# Tuning a minibinder against a Fusarium protein

The target is an alpha glucuronidase N-terminal domain-containing protein from Fusarium.

Target sequence: MLFRTAVVSSLALYGLAVAETGIDGWLRYKKLPYKAADNFKHPKSIITLNATKSSPVYTAGTELQDAFAGIFGEQVPRRFKGCDHQNSIIVGTLDAYHDACGKAQIPAVIEEDGFWLSTKGGSVKIVGHNERGALYGAFEYSSMLSQGNFSDISYVSNPTNAIRWTNE

Starting binder sequence: MSRRRRIRFILPARIVIRLIIRFRRLMRRGADSEEIEEVLREMRYFLDEMKKLAGGDFDAQHLLIQLKYIFYELKHPFEERKR

Here is the predicted structure of the unmutated complex.
């Protein structure tokens, strides 16, 4: 399985970072036309299921809040339990999600540190095999938002054994 | 984002990238855990500086999010190694 956005961005940064001109070119890049963002429904809340302070799921919630504040100027409130499919982001482990929301229709097995990311069904679901998986899913979703990508998706992403930046 | 603020944003971003490179070199060499922890603390510090400067700039937020993602993924193998 491929690490998409983070691996590509890391390789681009390293490939160009020797000269450091890649960062300068990137920073001069004009914003994508934001026409699609006008149709994006901002979430009412971020629900971090069973999160405790300093846990990866708690961190995921904080990072999602930071992303919405930075990208959209939006303060999205945090909740720590419940299941709401009416314009919320739900973050947690598979077990926590099943406890809160019931059995999910997930298209593949989620492996350790993997996640299911879905924008379908009125809510954003970021469900990890374990808490780190949920955190990685939260970063993947934040990365999509920062690229102006509001596609309607549902998929499982699992790490590969050949993750370049963890194996270098 | 203003030109001045963008120029100020570039500095911590470059430092984070150099710290990522140093982190990977230290991990390859099996460097002392305390030396690696110092690099992680420096990365966190300069990521926080980037956050202060990014504002509502779409491209600055994207770079910040990517570097934060890398930061958390790099931490995991190091923390497992310490155990």
């Amino acid at each position: 399985m491929l690490f998409r956005t983070a691996v590509v961005s890391s390789l681009a940064l390293y490939g160009l970072a020797v000269a450091e001109t890649g960062i300068d070119g990137w920073l001069r890049y004009k914003k994508l036309p934001y026409k699609a963002a006008d149709n994006f429904k901002h979430p009412k809340s971020i629900i971090t299921l069973n999160a405790t302070k300093s846990s990866p799921v708690y961190t995921a919630g904080t990072e999602l809040q930071d992303a919405f504040a930075g990208i959209f100027g939006e303060q999205v409130p945090r909740r720590f339990k419940g299941c709401d499919h009416q314009n919320s982001i739900i973050v947690g482990t598979l077990d926590a999600y099943h406890d809160a929301c019931g059995k999910a229709q997930i298209p593949a097995v989620i492996e350790e540190d993997g996640f299911w990311l879905s924008t379908k069904g009125g809510s954003v679901k970021i469900v990890g095999h374990n808490e780190r998986g949920a955190l990685y899913g939260a970063f993947e979703y934040s990365s999509m938002l920062s690229q102006g990508n509001f596609s309607d998706i549902s998929y499982v992403s699992n790490p590969t054994n050949a993750i370049r930046w963890t194996n270098e | 984002m203003s030109r001045r603020r963008r120029i100020r944003f570039i500095l911590p971003a470059r430092i984070v990238i150099r710290l990522i490179i140093r982190f990977r070199r230290l991990m390859r060499r099996g460097a002392d855990s305390e030396e690696i922890e110092e690099v992680l603390r420096e990365m966190r510090y300069f990521l926080d500086e980037m956050k202060k400067l990014a504002g509502g700039d779409f491209d600055a937020q994207h770079l910040l999010i990517q570097l934060k993602y890398i930061f958390y993924e790099l931490k995991h193998p190091f923390e497992e190694r310490k155990r």

Every structure and binding outcome here is a prediction, with no experimental measurement behind it.

## Helix 1 and the start of helix 3

The template, meaning the best design so far, is initially the starting binder. The first mutant combines R24Y and F58Y. On binder helix 1, Arg24 forms a salt bridge with target Glu168 and hydrogen-bonds to the backbone of Trp165. On helix 3, Phe58 rests against target Tyr34 and Ser146 through Gly148. Set against the template, the mutant is indistinguishable in predicted binding. The binder repositions, with Tyr24 meeting target Val8 and Trp165, and Tyr58 meeting Tyr34 and Ile71. New nonpolar contacts may offset the lost polar ones. With no net gain, the template stays.

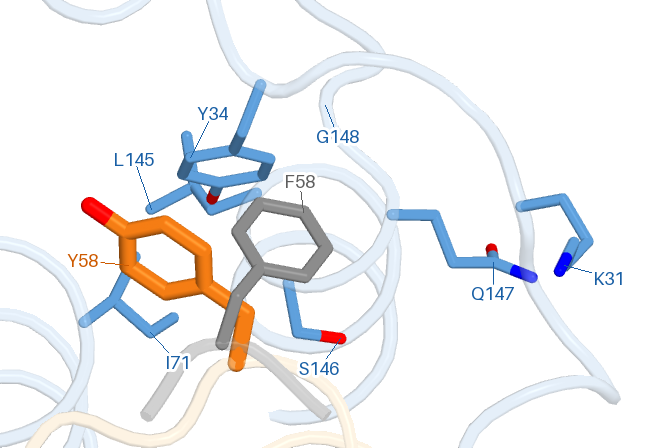
F58Y near target Tyr34, Ile71 and Ser146, with the old side chain in gray, the new one in orange and target residues in blue. Each close-up shows one of several predicted models, with close polar atoms joined by dashes; the text counts only contacts that most of the models share.

Q61R alters a helix 3 glutamine that lies against target Gly70 and Ile71. Predicted affinity decreases sharply. Arg61 touches the same residues, but the binder moves, and its Lys68 loses a salt bridge to target Asp66. This close-fitting spot may suit glutamine's size and neutral amide better than a long, charged side chain.

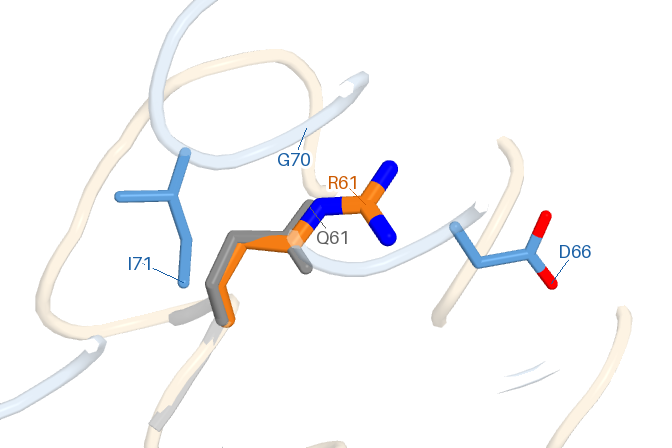
Q61R beside target Asp66, Gly70 and Ile71.

The next mutant pairs D59G with Q61P. Binder Asp59 contacts target Trp26, while Gln61 covers Gly70 and Ile71. Built from the same template, it is predicted to be the weaker binder. Gly59 only grazes target Tyr29 and Lys30, and Pro61 retains just Ile71. Glycine makes a helix more flexible and proline lacks a backbone hydrogen-bond donor, so either could unsettle the start of helix 3.

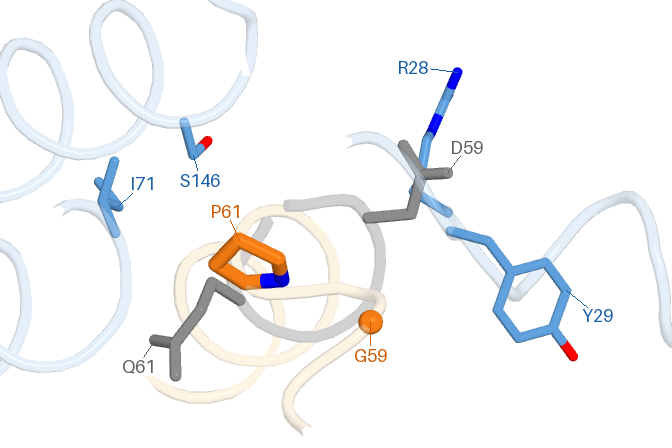
D59G and Q61P near target Tyr29 and Ile71, with the old binder laid onto the new pose.

I17W and H62K come together. Ile17 on binder helix 1 touches target Ile23, and His62 on helix 3 hydrogen-bonds to target Ser146 and leans on Gln147. Compared with the template, modelled binding is far inferior. Trp17 merely brushes target Leu16, and Lys62 keeps Gln147 but loses Ser146. A flexible lysine may be a poor substitute for histidine's compact ring, though the bulky tryptophan could be equally responsible.

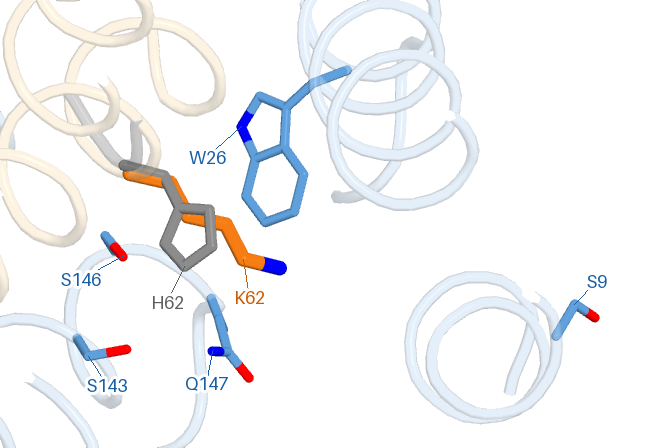
H62K beside target Ser143, Ser146 and Gln147.

## The target surface around Ile23 and Trp26

R6F and D59M replace two charged binder residues: Arg6 on helix 1, which touches target Leu27, and Asp59, which touches Trp26. Predicted affinity increases, and this mutant becomes the template. The binder settles into a new position, with Phe6 against target Ile23 and Trp26, and Met59 against Trp26 and Tyr29. Nonpolar side chains probably suit this aromatic, greasy patch better than charges, which are costly to remove from water. The gain belongs to the pair, and it comes even though binder Arg14 loses its salt bridge to target Asp24.

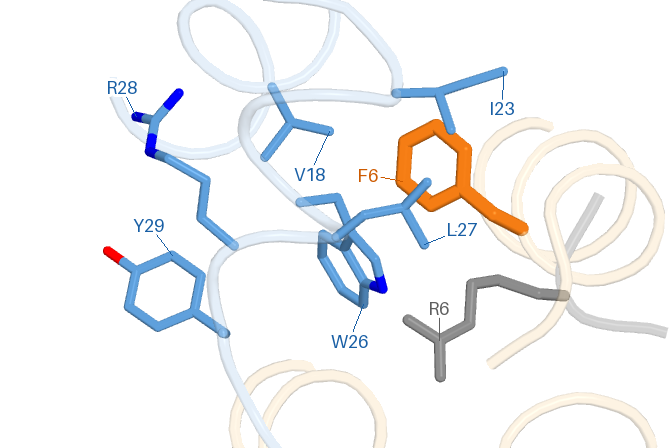
R6F near target Ile23, Trp26 and Leu27.

R3V and R81L sit near opposite ends of the binder. In the new template, Arg3 touches target Ile23 and pairs with Asp24, while Arg81 has no lasting target contact. The mutant is predicted to be neither stronger nor weaker, and is not kept. The binder shifts, Val3 still reaches Ile23, and Leu81 remains unengaged. The lost salt bridge may have been worth little, as is common for ion pairs exposed to water.

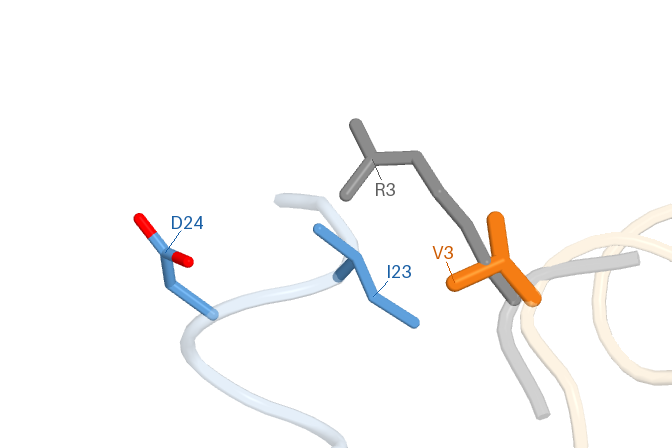
R3V beside target Ile23 and Asp24.

## The end of helix 3 and target Arg132

The next mutant carries R24K and E80L. Binder Arg24 now only skims target Val8, while Glu80, late in helix 3, forms a salt bridge with target Arg132. Its computed binding matches the template's, so the template remains. In a shifted arrangement, Lys24 lies against target Trp165 and Leu80 finds no stable partner. The bridge to Arg132 appears dispensable, unless the new Lys24 contact compensates for it.

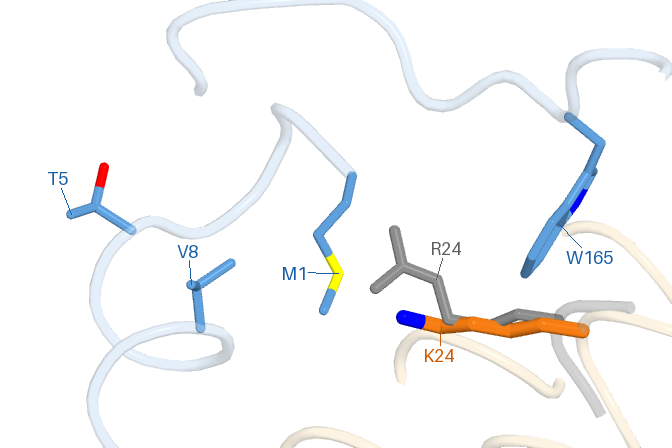
R24K near target Thr5, Val8 and Trp165.

Y72E and E73M change neighbors on helix 3. Binder Tyr72 lies across target Thr59, Leu135 and Phe139, while Glu73 touches Tyr136 and pairs with Arg4. Predicted affinity decreases. Glu72 retains Leu135 and Phe139 but not Thr59, Met73 retains only Tyr136, and binder Glu80 parts from target Arg132. Putting a carboxylate against hydrophobic residues in place of an aromatic ring is a likely cost, although the lost salt bridges may contribute.

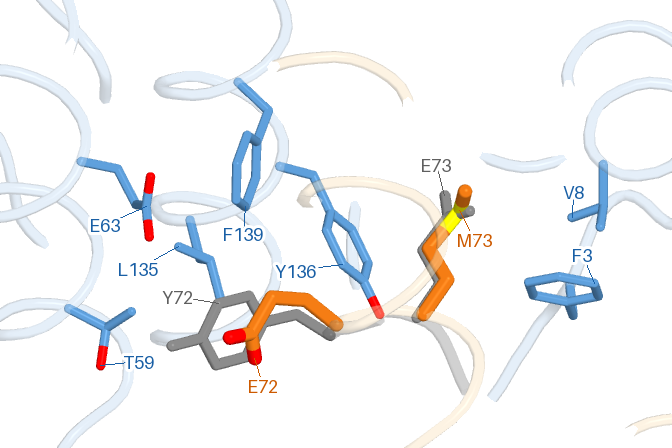
Y72E and E73M near target Thr59, Leu135, Tyr136 and Phe139.

H76F changes a histidine one turn farther along helix 3, whose contact is with target Arg132. The mutant is predicted to be the stronger binder and becomes the template. Phe76 keeps Arg132 and adds target Pro56, Leu135 and Tyr136. Because this mutation comes alone, the gain can be assigned to it. The larger, nonpolar ring probably fills a hydrophobic recess that histidine leaves partly empty.

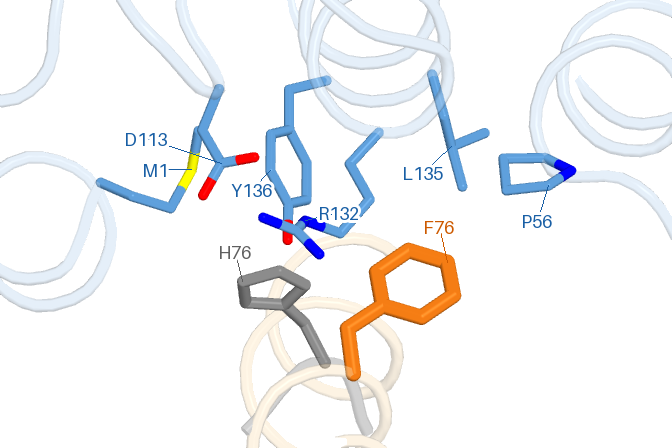
H76F among target Pro56, Arg132, Leu135 and Tyr136.

## The loop and the face of helix 3

G56R is combined with Y69H. Binder Gly56, in the loop before helix 3, makes only glancing contact with target Gly70, and Tyr69 sits against target Tyr136 and Phe139. Set against the template, predicted binding is superior, so both mutations are carried forward. Arg56 hydrogen-bonds to the backbone of target Gly70, Ile71 and Phe72. His69 keeps only Phe139, while binder Tyr72 gains a hydrogen bond to target Glu63.

A target helix ends at Phe72, and such ends expose carbonyl oxygens that arginine is well suited to cap. That is an attractive explanation, but the contribution of His69 cannot be separated from it.

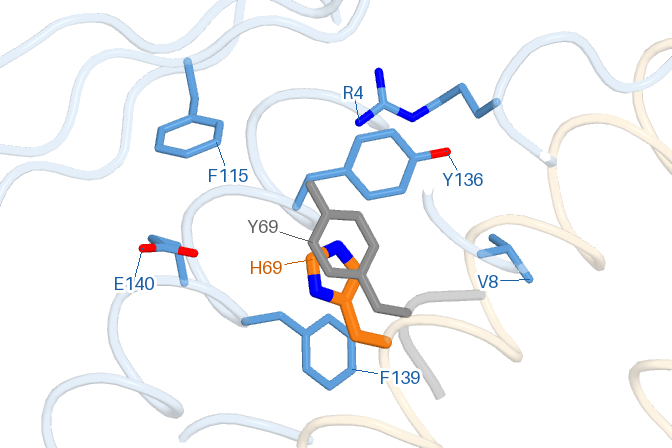
Y69H near target Tyr136 and Phe139.

F58Y now appears with I65L. In this template, binder Phe58 touches target Ile71, and Ile65 rests on Ser142 and Ser143. Predicted affinity is maintained, and the template is unchanged. Tyr58 lies along target Lys31 through Pro33, Leu65 meets Phe139 and Ser142, and binder His62 loses some contact with target Ser146. These conservative mutations seem to trade one set of contacts for a comparable one.

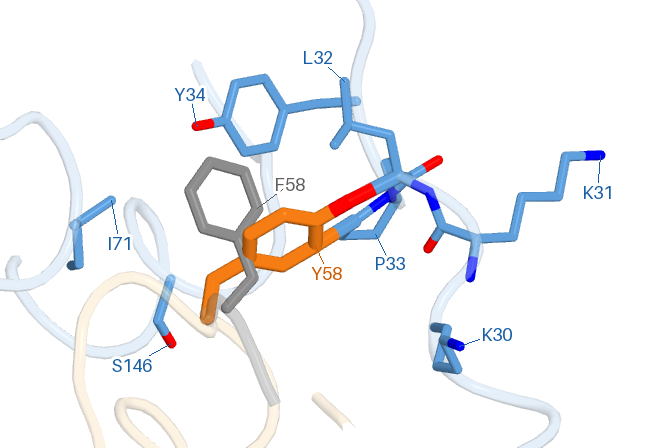
F58Y near target Lys31, Leu32, Pro33 and Ile71.

E80D shortens the binder side chain that pairs with target Arg132. The mutant is modelled as binding neither more nor less tightly, and is not adopted. Asp80 keeps the salt bridge. Since the Leu80 mutant also held level without that bridge, this position appears to demand little.

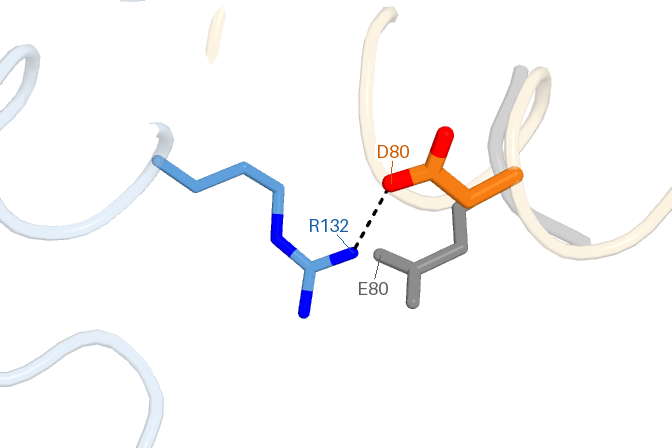
E80D beside target Arg132.

Q61V and F76H alter both ends of helix 3. Binder Gln61 contacts target Gly70 and Ile71, and Phe76 contacts Pro56, Thr59, Arg132 and Leu135. Against the template, predicted binding is much poorer. Val61 keeps only Gly70, and His76 keeps only Pro56 and Arg132. Binder Arg56 and Tyr72 also lose their hydrogen bonds to target Phe72 and Glu63, respectively. Undoing H76F probably explains part of the drop. Valine, which is short and less favorable in helices, may add to it.

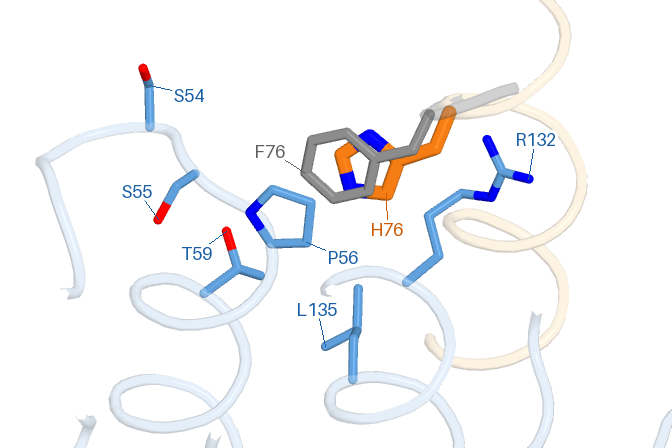
F76H near target Pro56, Thr59, Arg132 and Leu135.

## The target surface around Tyr136 and Phe139

E73Q removes the charge from a binder residue that lies against target Tyr136. Expected affinity holds steady, and the template stays. Gln73 makes the same contact, so a negative charge seems unnecessary here. This hints that Y72E was the costlier half of the earlier pair, although glutamine is an imperfect guide to methionine and the template has since changed.

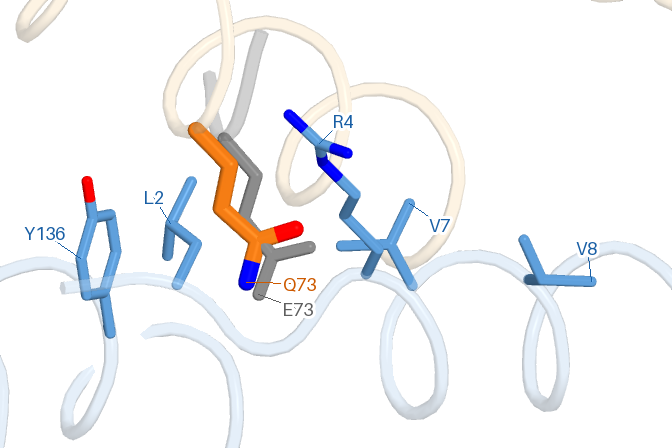
E73Q near target Arg4 and Tyr136.

K68Y and H69I change the middle of helix 3. Binder Lys68 forms salt bridges with target Glu63 and Asp66, and both it and His69 touch Phe139. The mutant is predicted to be by far the weaker binder. Tyr68 and Ile69 both reach Phe139, but the lysine's bridges are gone. The binder also moves, and its Arg56 loses the hydrogen bond to target Gly70. Lysine probably fits because its hydrocarbon stem covers the ring while its charged tip meets the acids, though H69I may share the blame.

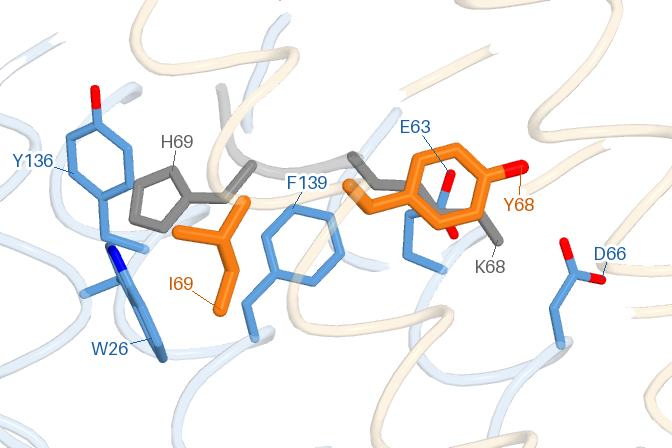
K68Y and H69I near target Glu63, Asp66 and Phe139.

## Helix 1 and the target's N-terminal helix

R24Y is made on its own, at a point where binder Arg24 scarcely reaches target Thr5. Its computed binding cannot be told apart from the template's, and it is not kept. Tyr24 gains target Trp165, while binder Ile7 loses target Ile23. As with the earlier mutants at position 24, contact with Trp165 brings no net benefit.

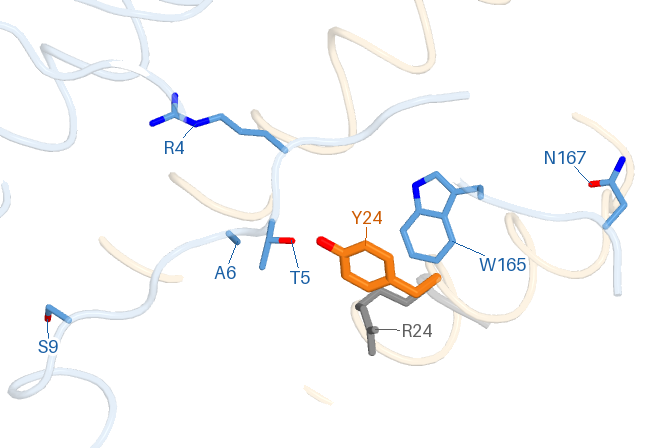
R24Y near target Thr5 and Trp165.

## The whole interface

The best design carries R6F, G56R, D59M, Y69H and H76F. It is predicted to bind far better than the starting binder, and its interface is modelled with confidence.

Final binder sequence: MSRRRFIRFILPARIVIRLIIRFRRLMRRGADSEEIEEVLREMRYFLDEMKKLAGRDFMAQHLLIQLKHIFYELKFPFEERKR

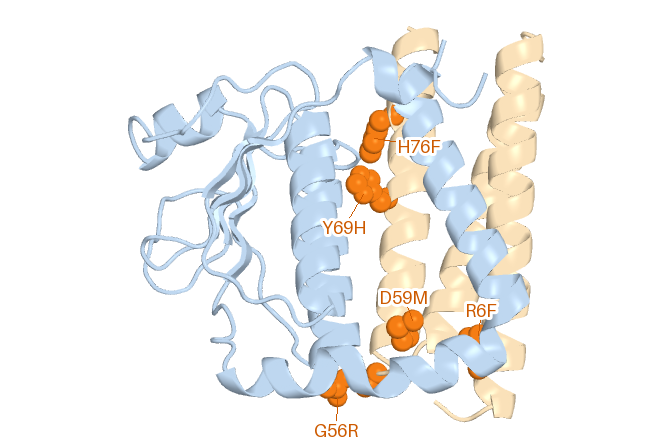
The final complex, with the target in pale blue, the binder in pale orange and the side chains that differ from the start as orange spheres.

The predictions favor a binder whose helix 3 carries most of the interface, with side chains matched to each patch. Against the target's nonpolar surfaces, they favor binder Phe76 by Pro56 and Leu135, Tyr72 by Leu135 and Phe139, and the pair Phe6 and Met59 around Trp26. Of these, only Phe76 has support from a single mutation.

At the polar sites, they favor binder Lys68 facing target Glu63 and Asp66, His62 facing Ser146, and Arg56, introduced with His69, facing the backbone of Gly70 through Phe72. Binder Gln61 is best left alone, since every mutant replacing it is predicted to bind worse. Binder positions 3, 24, 58, 65, 80 and 81 tolerate the replacements tried, and position 73 accepts glutamine.

The predictions argue against placing charges on hydrophobic patches, putting glycine and proline at the start of helix 3, and giving up the polar anchors at binder positions 62 and 68. These cautions rest on paired mutations, so they remain inferences.